User: What surface of the target does this nanobody cover? The target is a MarR family transcriptional regulator from Acidimicrobiia.

Target sequence: MAEVDLTLAQYRVLVFVDGVDRPATEVARLLGVSPSTLTSVVDGLCGRDLVQRLSDPADGRRVVLSITDDGRARVARADAAVADRLSGLLARLGPERASAALDGLDLLNEAMDDYLREHFGGRR

Starting nanobody: QVQLVESGGGLVQAGGTLKLSCAASGSISSALSMAWYRQAPGKQRELVASITGSGITNYADSVKGRFTISKDNAENTLYLRMNSLKPEDTAVYYCKAQEIKRFRRYDYWGQGTQVTVSS

The predicted pose of the binder on its target:
């Protein structure tokens, strides 16, 4: 995260809104933080033009978080950095153990998808 | 989404050379494992060569010393140079890319390009 100048909280917000606008209350719930904590994180992101606040068309009192073009570019760089680090770790295991680790990751993602379906309607 | 398009296949005499290309769309260049597979009529698809994001290569025994895998990250293109071609190299050649994004594995396949080696 440091190499792309993002905190973990900032990165997670960007991931949650990458490709989908979300109410701020939903993002706070997904992140597991209070609304005031989310507001602080989002203020930082807005100040850097990575996220913008929009009015909810269904309820003008609600705030909807939307990623900007710069936000998409920043999260893509962060994703690439994480993927590169994971690839390096897998290389240290050798082919057989790396394959087993990836199979394990597939299983954890299946369990995660089931959990999200039960608690958030399949949102990711 | 990643799209892969192979080219460079064709008919060639035994002992000849071909260079296959696989053009990839977009932003997958540095984090992917990429590979060439082939499938001859009546046989299972088999790995021919692979290259990791860090540049580590692997080759099937049947092609070692004759085939070279490489990639050009600036062009988002994977290559397979095939020298000393034999009739048993005749197959449809497929480009494969593997991406790990947010801890999920994604595999992408091209449509394939035919290589025919005549005796």
């Amino acid at each position: 995260m440091a190499e792309v100048d993002l905190t973990l909280a900032q990165y997670r917000v960007l991931v949650f809104v990458d490709g989908v606008d979300r109410p701020a209350t939903e993002v706070a719930r997904l992140l597991g933080v209070s609304p005031s904590t989310l507001t602080s994180v989002v203020d930082g992101l807005c100040g850097r033009d990575l996220v913008q606040r929009l009015s909810d068309p269904a309820d003008g009192r609600r705030v909807v978080l939307s990623i900007t073009d710069d936000g998409r570019a920043r999260v893509a760089r962060a994703d690439a950095a994480v993927a590169d680090r994971l690839s390096g770790l897998l290389a240290r295991l050798g082919p057989e153990r790396a394959s087993a680790a990836l199979d394990g990751l597939d299983l954890l993602n299946e369990a995660m998808d089931d959990y999200l379906r039960e608690h958030f309607g399949g949102r990711r | 989404q990643v799209q892969l398009v192979e080219s460079g296949g064709g008919l060639v005499q035994a002992g000849g050379t071909l260079k296959l290309s696989c053009a990839a769309s977009g932003s997958i260049s540095s984090a992917l494992s990429m590979a060439w597979y082939r499938q001859a009529p009546g046989k299972q698809r088999e790995l021919v060569a692979s290259i990791t994001g860090s540049g580590i290569t692997n080759y099937a025994d049947s092609v070692k010393g004759r085939f070279t895998i490489s990639k050009d990250n600036a062009e988002n293109t994977l290559y397979l140079r095939m020298n000393s071609l034999k009739p048993e190299d005749t197959a449809v050649y497929y480009c494969k890319a593997q991406e790990i994004k947010r801890f999920r594995r994604y595999d992408y396949w091209g449509q394939g390009t035919q290589v025919t080696v005549s005796s």

Advisor: It covers a mostly helical surface, where the target's V15, V82, L86, L102 and L105 are flanked by the acidic D18, D79, D103, D106 and D113. The binder's CDR3 makes the main starting contacts. Numbering is sequential along each chain, with no antibody scheme. All structures and binding effects here are computed estimates, untested by experiment.

User: The binder's F103, in CDR3, rests against target V82 and L105 and makes a backbone hydrogen bond to N109. Up, down, or flat: predicted binding after F to D at position 103?

Advisor: Down. The backbone bond survives, but the aspartate loses both nonpolar contacts, although binder I100 now reaches target L105. A small, charged side chain probably cannot cover this greasy patch as the ring does.

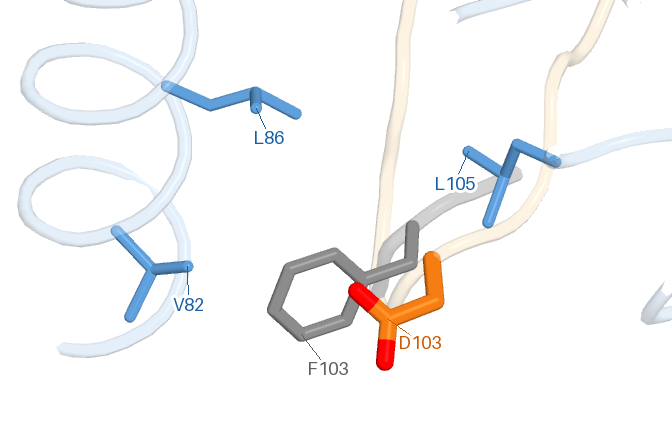
F to D at position 103 near target V82, L86 and L105, with the old side chain gray, the new one orange and target residues blue. These views use one predicted model apiece and draw its polar contacts as dashes; the description keeps to bonds found in a majority of the models.

User: Binder I100, also in CDR3, touches target L86 and L102. Suppose someone swaps in I to K at position 100. Would that be a predicted upgrade?

Advisor: No, a large downgrade. The variant has no reliable modeled pose, so its contacts are unknown. Burying a charge among leucines is a plausible cause.

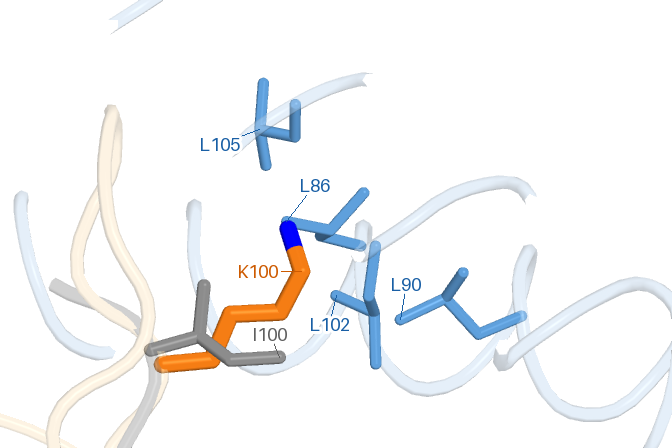
I to K at position 100, overlaid on the parent's pose, with target L86, L90, L102 and L105.

User: The next candidate combines T to S at position 52 with R to Q at position 102. Binder T52, in CDR2, has no consistent contact; R102, in CDR3, lies against target V15 and D79 and forms salt bridges with D18 and D79. Is the pair a predicted gain or loss?

Advisor: A gain, and both mutations enter the parent sequence, the best design so far. S52 grazes target S87. Q102 keeps V15 and trades the salt bridges for a backbone hydrogen bond to D79. Binder L32 gains target L86, while binder F103 loses target L105. The loops may settle better this way, but neither mutation can be credited alone.

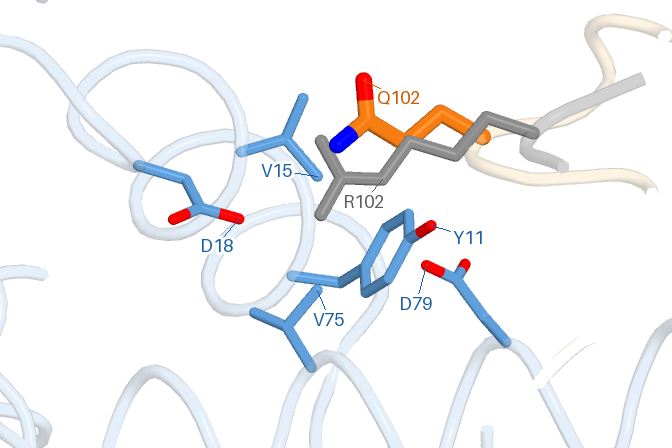
R to Q at position 102, with target Y11, V15, D18, V75 and D79.

User: Binder S29, in CDR1, only brushes target A80. Compare Y in place of S at position 29 with the parent sequence: which is predicted to bind more tightly?

Advisor: Neither; they look equivalent, so S29 stays. The tyrosine finds no lasting contact, which suggests this position lies at the margin of the interface.

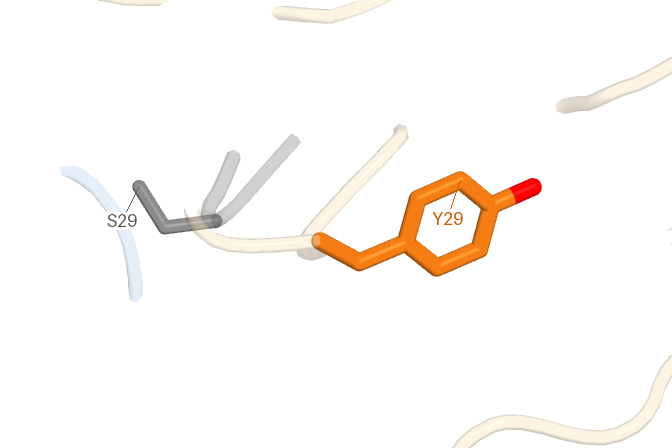
S to Y at position 29, with the old binder overlaid on the new pose and no target residue near enough to draw.

User: Binder S52 and S54, in CDR2, each graze target S87. Are S to D at position 52 and S to H at position 54 together likely to harm binding?

Advisor: No, they are predicted to be neutral, and neither is kept. Both new residues skim S87, and H54 also skims target D84. Such light contacts probably contribute little.

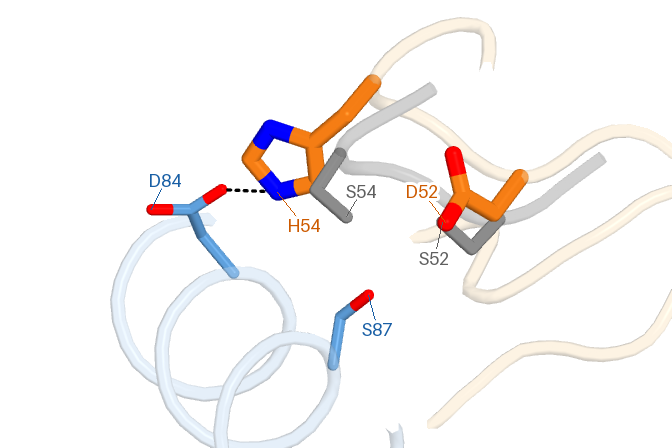
S to D at position 52 and S to H at position 54, with target D84 and S87.

User: Binder S30, in CDR1, sits against target D79. Binder R105, in CDR3, lies on target L102 and forms salt bridges with D103 and D106. Up, down, or flat: modeled binding after S to F at position 30 plus R to N at position 105?

Advisor: Down, by a lot, with no dependable pose. Asparagine lacks arginine's reach and charge, and phenylalanine may crowd D79. Either or both could be responsible.

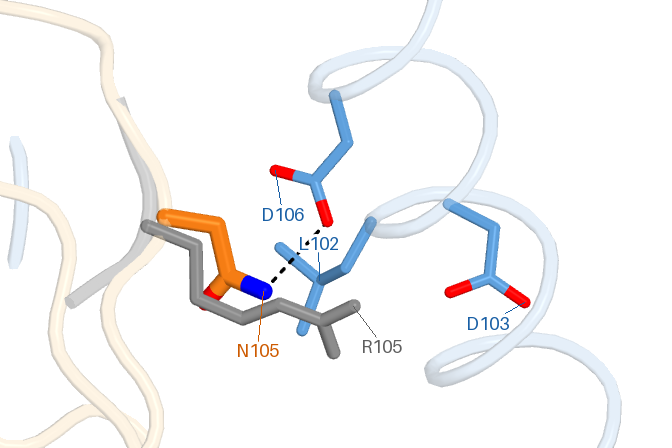
R to N at position 105, with target L102, D103 and D106.

User: Binder I100 now touches target L86. Binder R104, in CDR3, rests on target N109 and pairs with D113, close to the like-charged R123. Suppose someone swaps in I to N at position 100 and R to K at position 104. Is that a predicted upgrade?

Advisor: No, a severe downgrade, and the binder cannot be placed with confidence. Lysine preserves the charge, so suspicion falls on the polar asparagine at a nonpolar site, though the two effects are not separated.

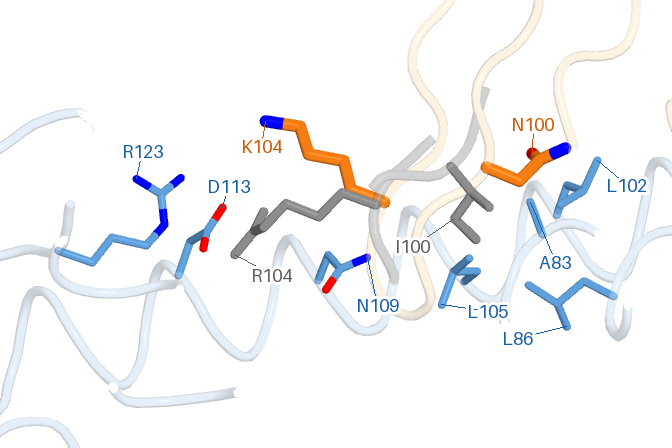
I to N at position 100 and R to K at position 104, overlaid on the parent's pose, with target A83, L86, L102, L105, N109, D113 and R123.

User: Binder F103 contacts target V82 and bonds to N109 through its backbone, while R104 still holds N109 and D113. Would F to L at position 103 with R to S at position 104 be a predicted gain or loss?

Advisor: A large loss, and the binder shifts. L103 keeps the backbone bond but loses V82, while S104 hardly reaches N109 and has no salt bridge. Shortening both side chains probably loosens this end of CDR3.

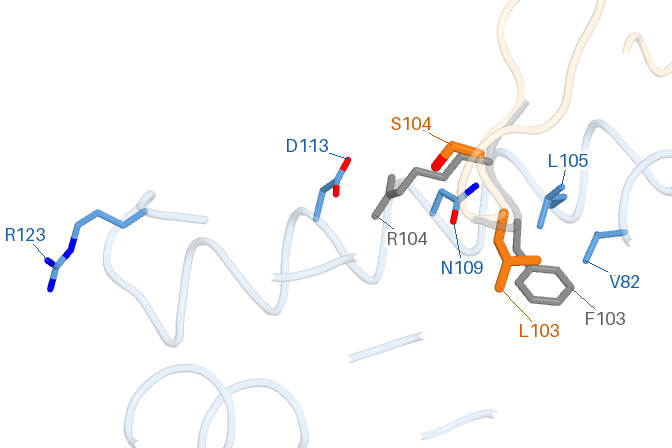
F to L at position 103 and R to S at position 104, with target V82, L105, N109, D113 and R123.

User: In CDR2, binder S54 brushes target S87, and N58 has no stable contact. Compare the parent sequence with a candidate carrying S to N at position 54 and N to H at position 58. Which binds more tightly in the predictions?

Advisor: The candidate, so both mutations carry forward. N54 lightly touches target S87, G88 and A91. H58 settles against target P95, as does the binder's framework residue L47. Rings often pack well against proline, so this added patch may explain the gain, though the histidine is not tested alone.

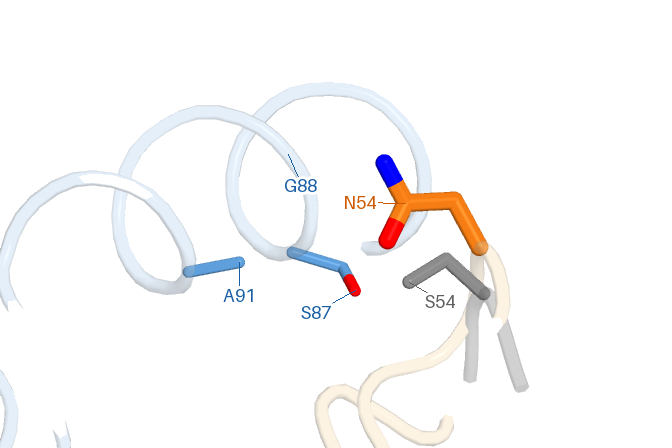
S to N at position 54, with target S87, G88 and A91.

User: Binder I100 now contacts target A83 and L86. Is I to L at position 100 likely to be harmful?

Advisor: No, it is predicted to be beneficial, and it joins the parent sequence. L100 keeps A83 but loses L86, so the contacts do not explain the gain. Leucine branches farther from the backbone and may simply fit more comfortably.

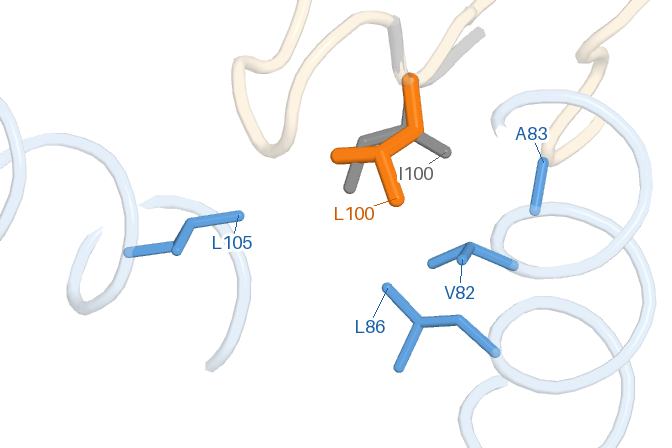
I to L at position 100, with target V82, A83, L86 and L105.

User: Binder L100 rests on target A83. Binder Q102 touches target V15, hydrogen bonds to D18 and makes a backbone bond to D79. Up, down, or flat: predicted binding after L to I at position 100 and Q to R at position 102?

Advisor: Sharply down, with a shifted pose. I100 contacts target L86 and L102, R102 regains its salt bridges to D18 and D79, and binder F103 picks up target L86 and L105. But binder S30 loses D79, and binder L32 loses A83 and L86. The starting CDR3 seems to make its contacts at the expense of CDR1.

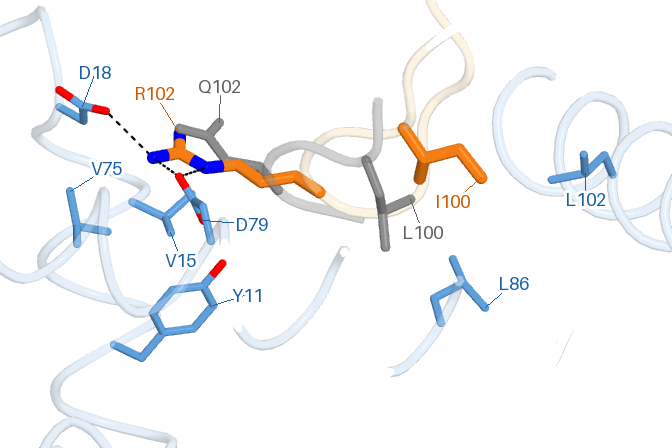
L to I at position 100 and Q to R at position 102, with target Y11, V15, D18, V75, D79, L86 and L102.

User: Binder L100 touches target A83, and R105 spans target L102, D103 and D106. Suppose someone swaps in L to Y at position 100 and R to I at position 105. Would predictions call that an upgrade?

Advisor: No, a major downgrade. Y100 spreads over target D79, V82, A83 and L86, and I105 touches target L102 and L105. However, both salt bridges at position 105 vanish, binder S30 loses D79, and binder F103 loses V82. The tyrosine may displace its neighbors while the isoleucine leaves the acids without a partner.

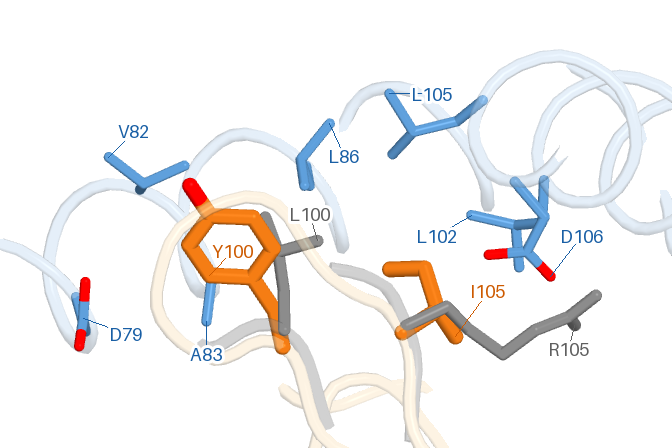
L to Y at position 100 and R to I at position 105, with target D79, V82, A83, L86, L102, L105 and D106.

User: Binder G53, in CDR2, skims target S87, and R105 has its salt bridges to target D103 and D106. Would G to N at position 53 with R to Y at position 105 be a modeled gain or loss?

Advisor: A loss. N53 presses against S87 and makes a backbone hydrogen bond to it. Binder L32 trades its packing on S87 for a backbone bond, and L100 gains target V82. Y105 contacts target L102 and D106 and hydrogen bonds to D103. These additions probably cannot replace the lost charge pairing, though N53 may share the blame.

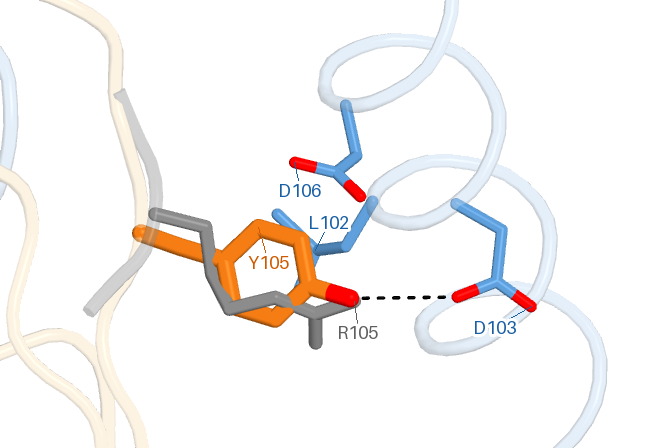
R to Y at position 105, with target L102, D103 and D106.

User: Binder S29 grazes target A80, and N54 grazes target D84, S87 and G88. Compare the parent sequence with S to D at position 29 plus N to H at position 54. Which has the tighter predicted binding?

Advisor: Neither, so the parent sequence stands. D29 still only grazes A80. H54 hydrogen bonds to D84, including its backbone, and lies against S87 and G88, while binder L32 and G53 gain backbone bonds to S87. These new bonds may do little more than replace bonds to water.

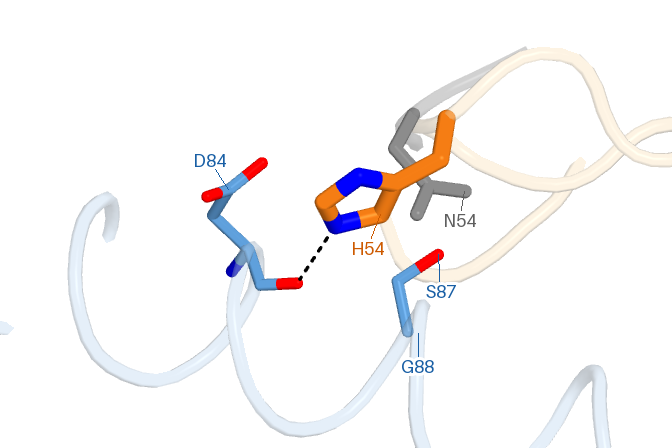
N to H at position 54, with target D84, S87 and G88.

User: Binder F103 now touches target Y11 and V82, with its backbone bond to N109. Is F to W at position 103 likely to hurt?

Advisor: No, it is predicted to be neutral, and F103 stays. Tryptophan loses Y11 but keeps V82 and the backbone bond. Either ring appears able to cover this patch.

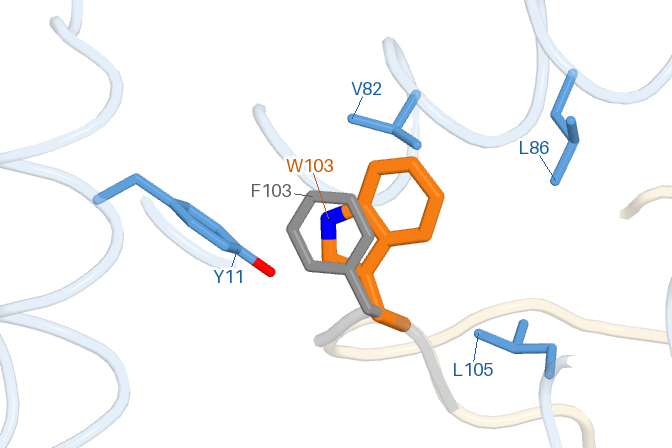
F to W at position 103, with target Y11, V82, L86 and L105.

User: Binder L32, in CDR1, nestles among target A83, L86, S87, L90 and L102, and binder L100 also touches A83. Up, down, or flat: predicted binding after L to W at both positions 32 and 100?

Advisor: Far down, and no trustworthy pose emerges. Two bulky rings probably overfill the space around A83 and L86, though one alone might be enough.

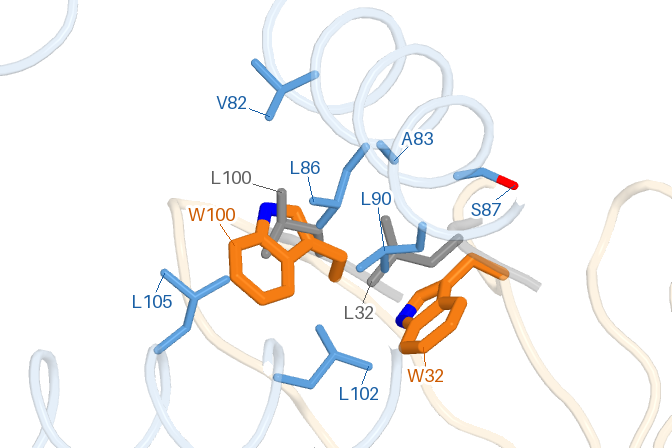
L to W at positions 32 and 100, with target V82, A83, L86, S87, L90, L102 and L105.

User: Which design comes out best overall?

Advisor: The one carrying T to S at position 52, S to N at 54, N to H at 58, I to L at 100 and R to Q at 102. It is predicted to bind far better than the start, with a confidently modeled interface.

Final nanobody: QVQLVESGGGLVQAGGTLKLSCAASGSISSALSMAWYRQAPGKQRELVASISGNGITHYADSVKGRFTISKDNAENTLYLRMNSLKPEDTAVYYCKAQELKQFRRYDYWGQGTQVTVSS

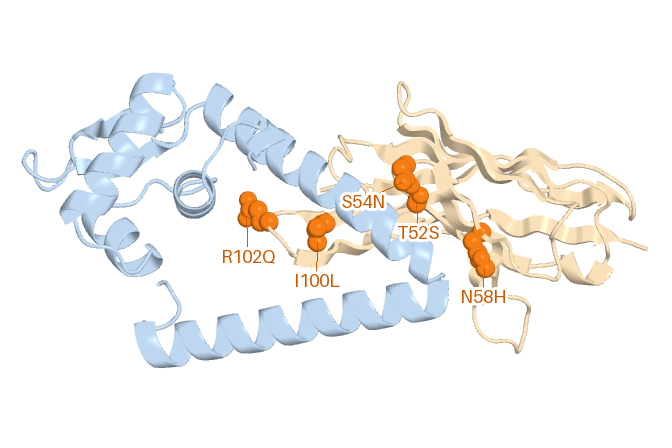
The whole final complex, with the target pale blue, the binder pale orange and side chains that differ from the start as orange spheres.

User: What does this target want from a binder?

Advisor: The predictions favor medium-sized nonpolar side chains at the center: binder L32 against target A83, L86, L90 and L102, and binder L100 against A83. Binder position 103 suits an aromatic ring over target V82. At the acidic edge, the favored design keeps binder R104 paired with target D113 and binder R105 with target D103 and D106, although those arginines are only ever replaced alongside other mutations.

Near target D18 and D79, the best design uses neutral Q102 and small S30. Binder L47 and H58 extend the interface to target P95, and binder I56 covers target A91. Binder positions 29, 52 and 54 appear tolerant.

The predictions argue against a charge at binder position 100 or 103 and, less directly, against polar or bulky residues at 100, bulk at 32, and giving up the salt bridges at 104 and 105. Extra contacts are not enough in these models, particularly when CDR1 loses its hold in exchange.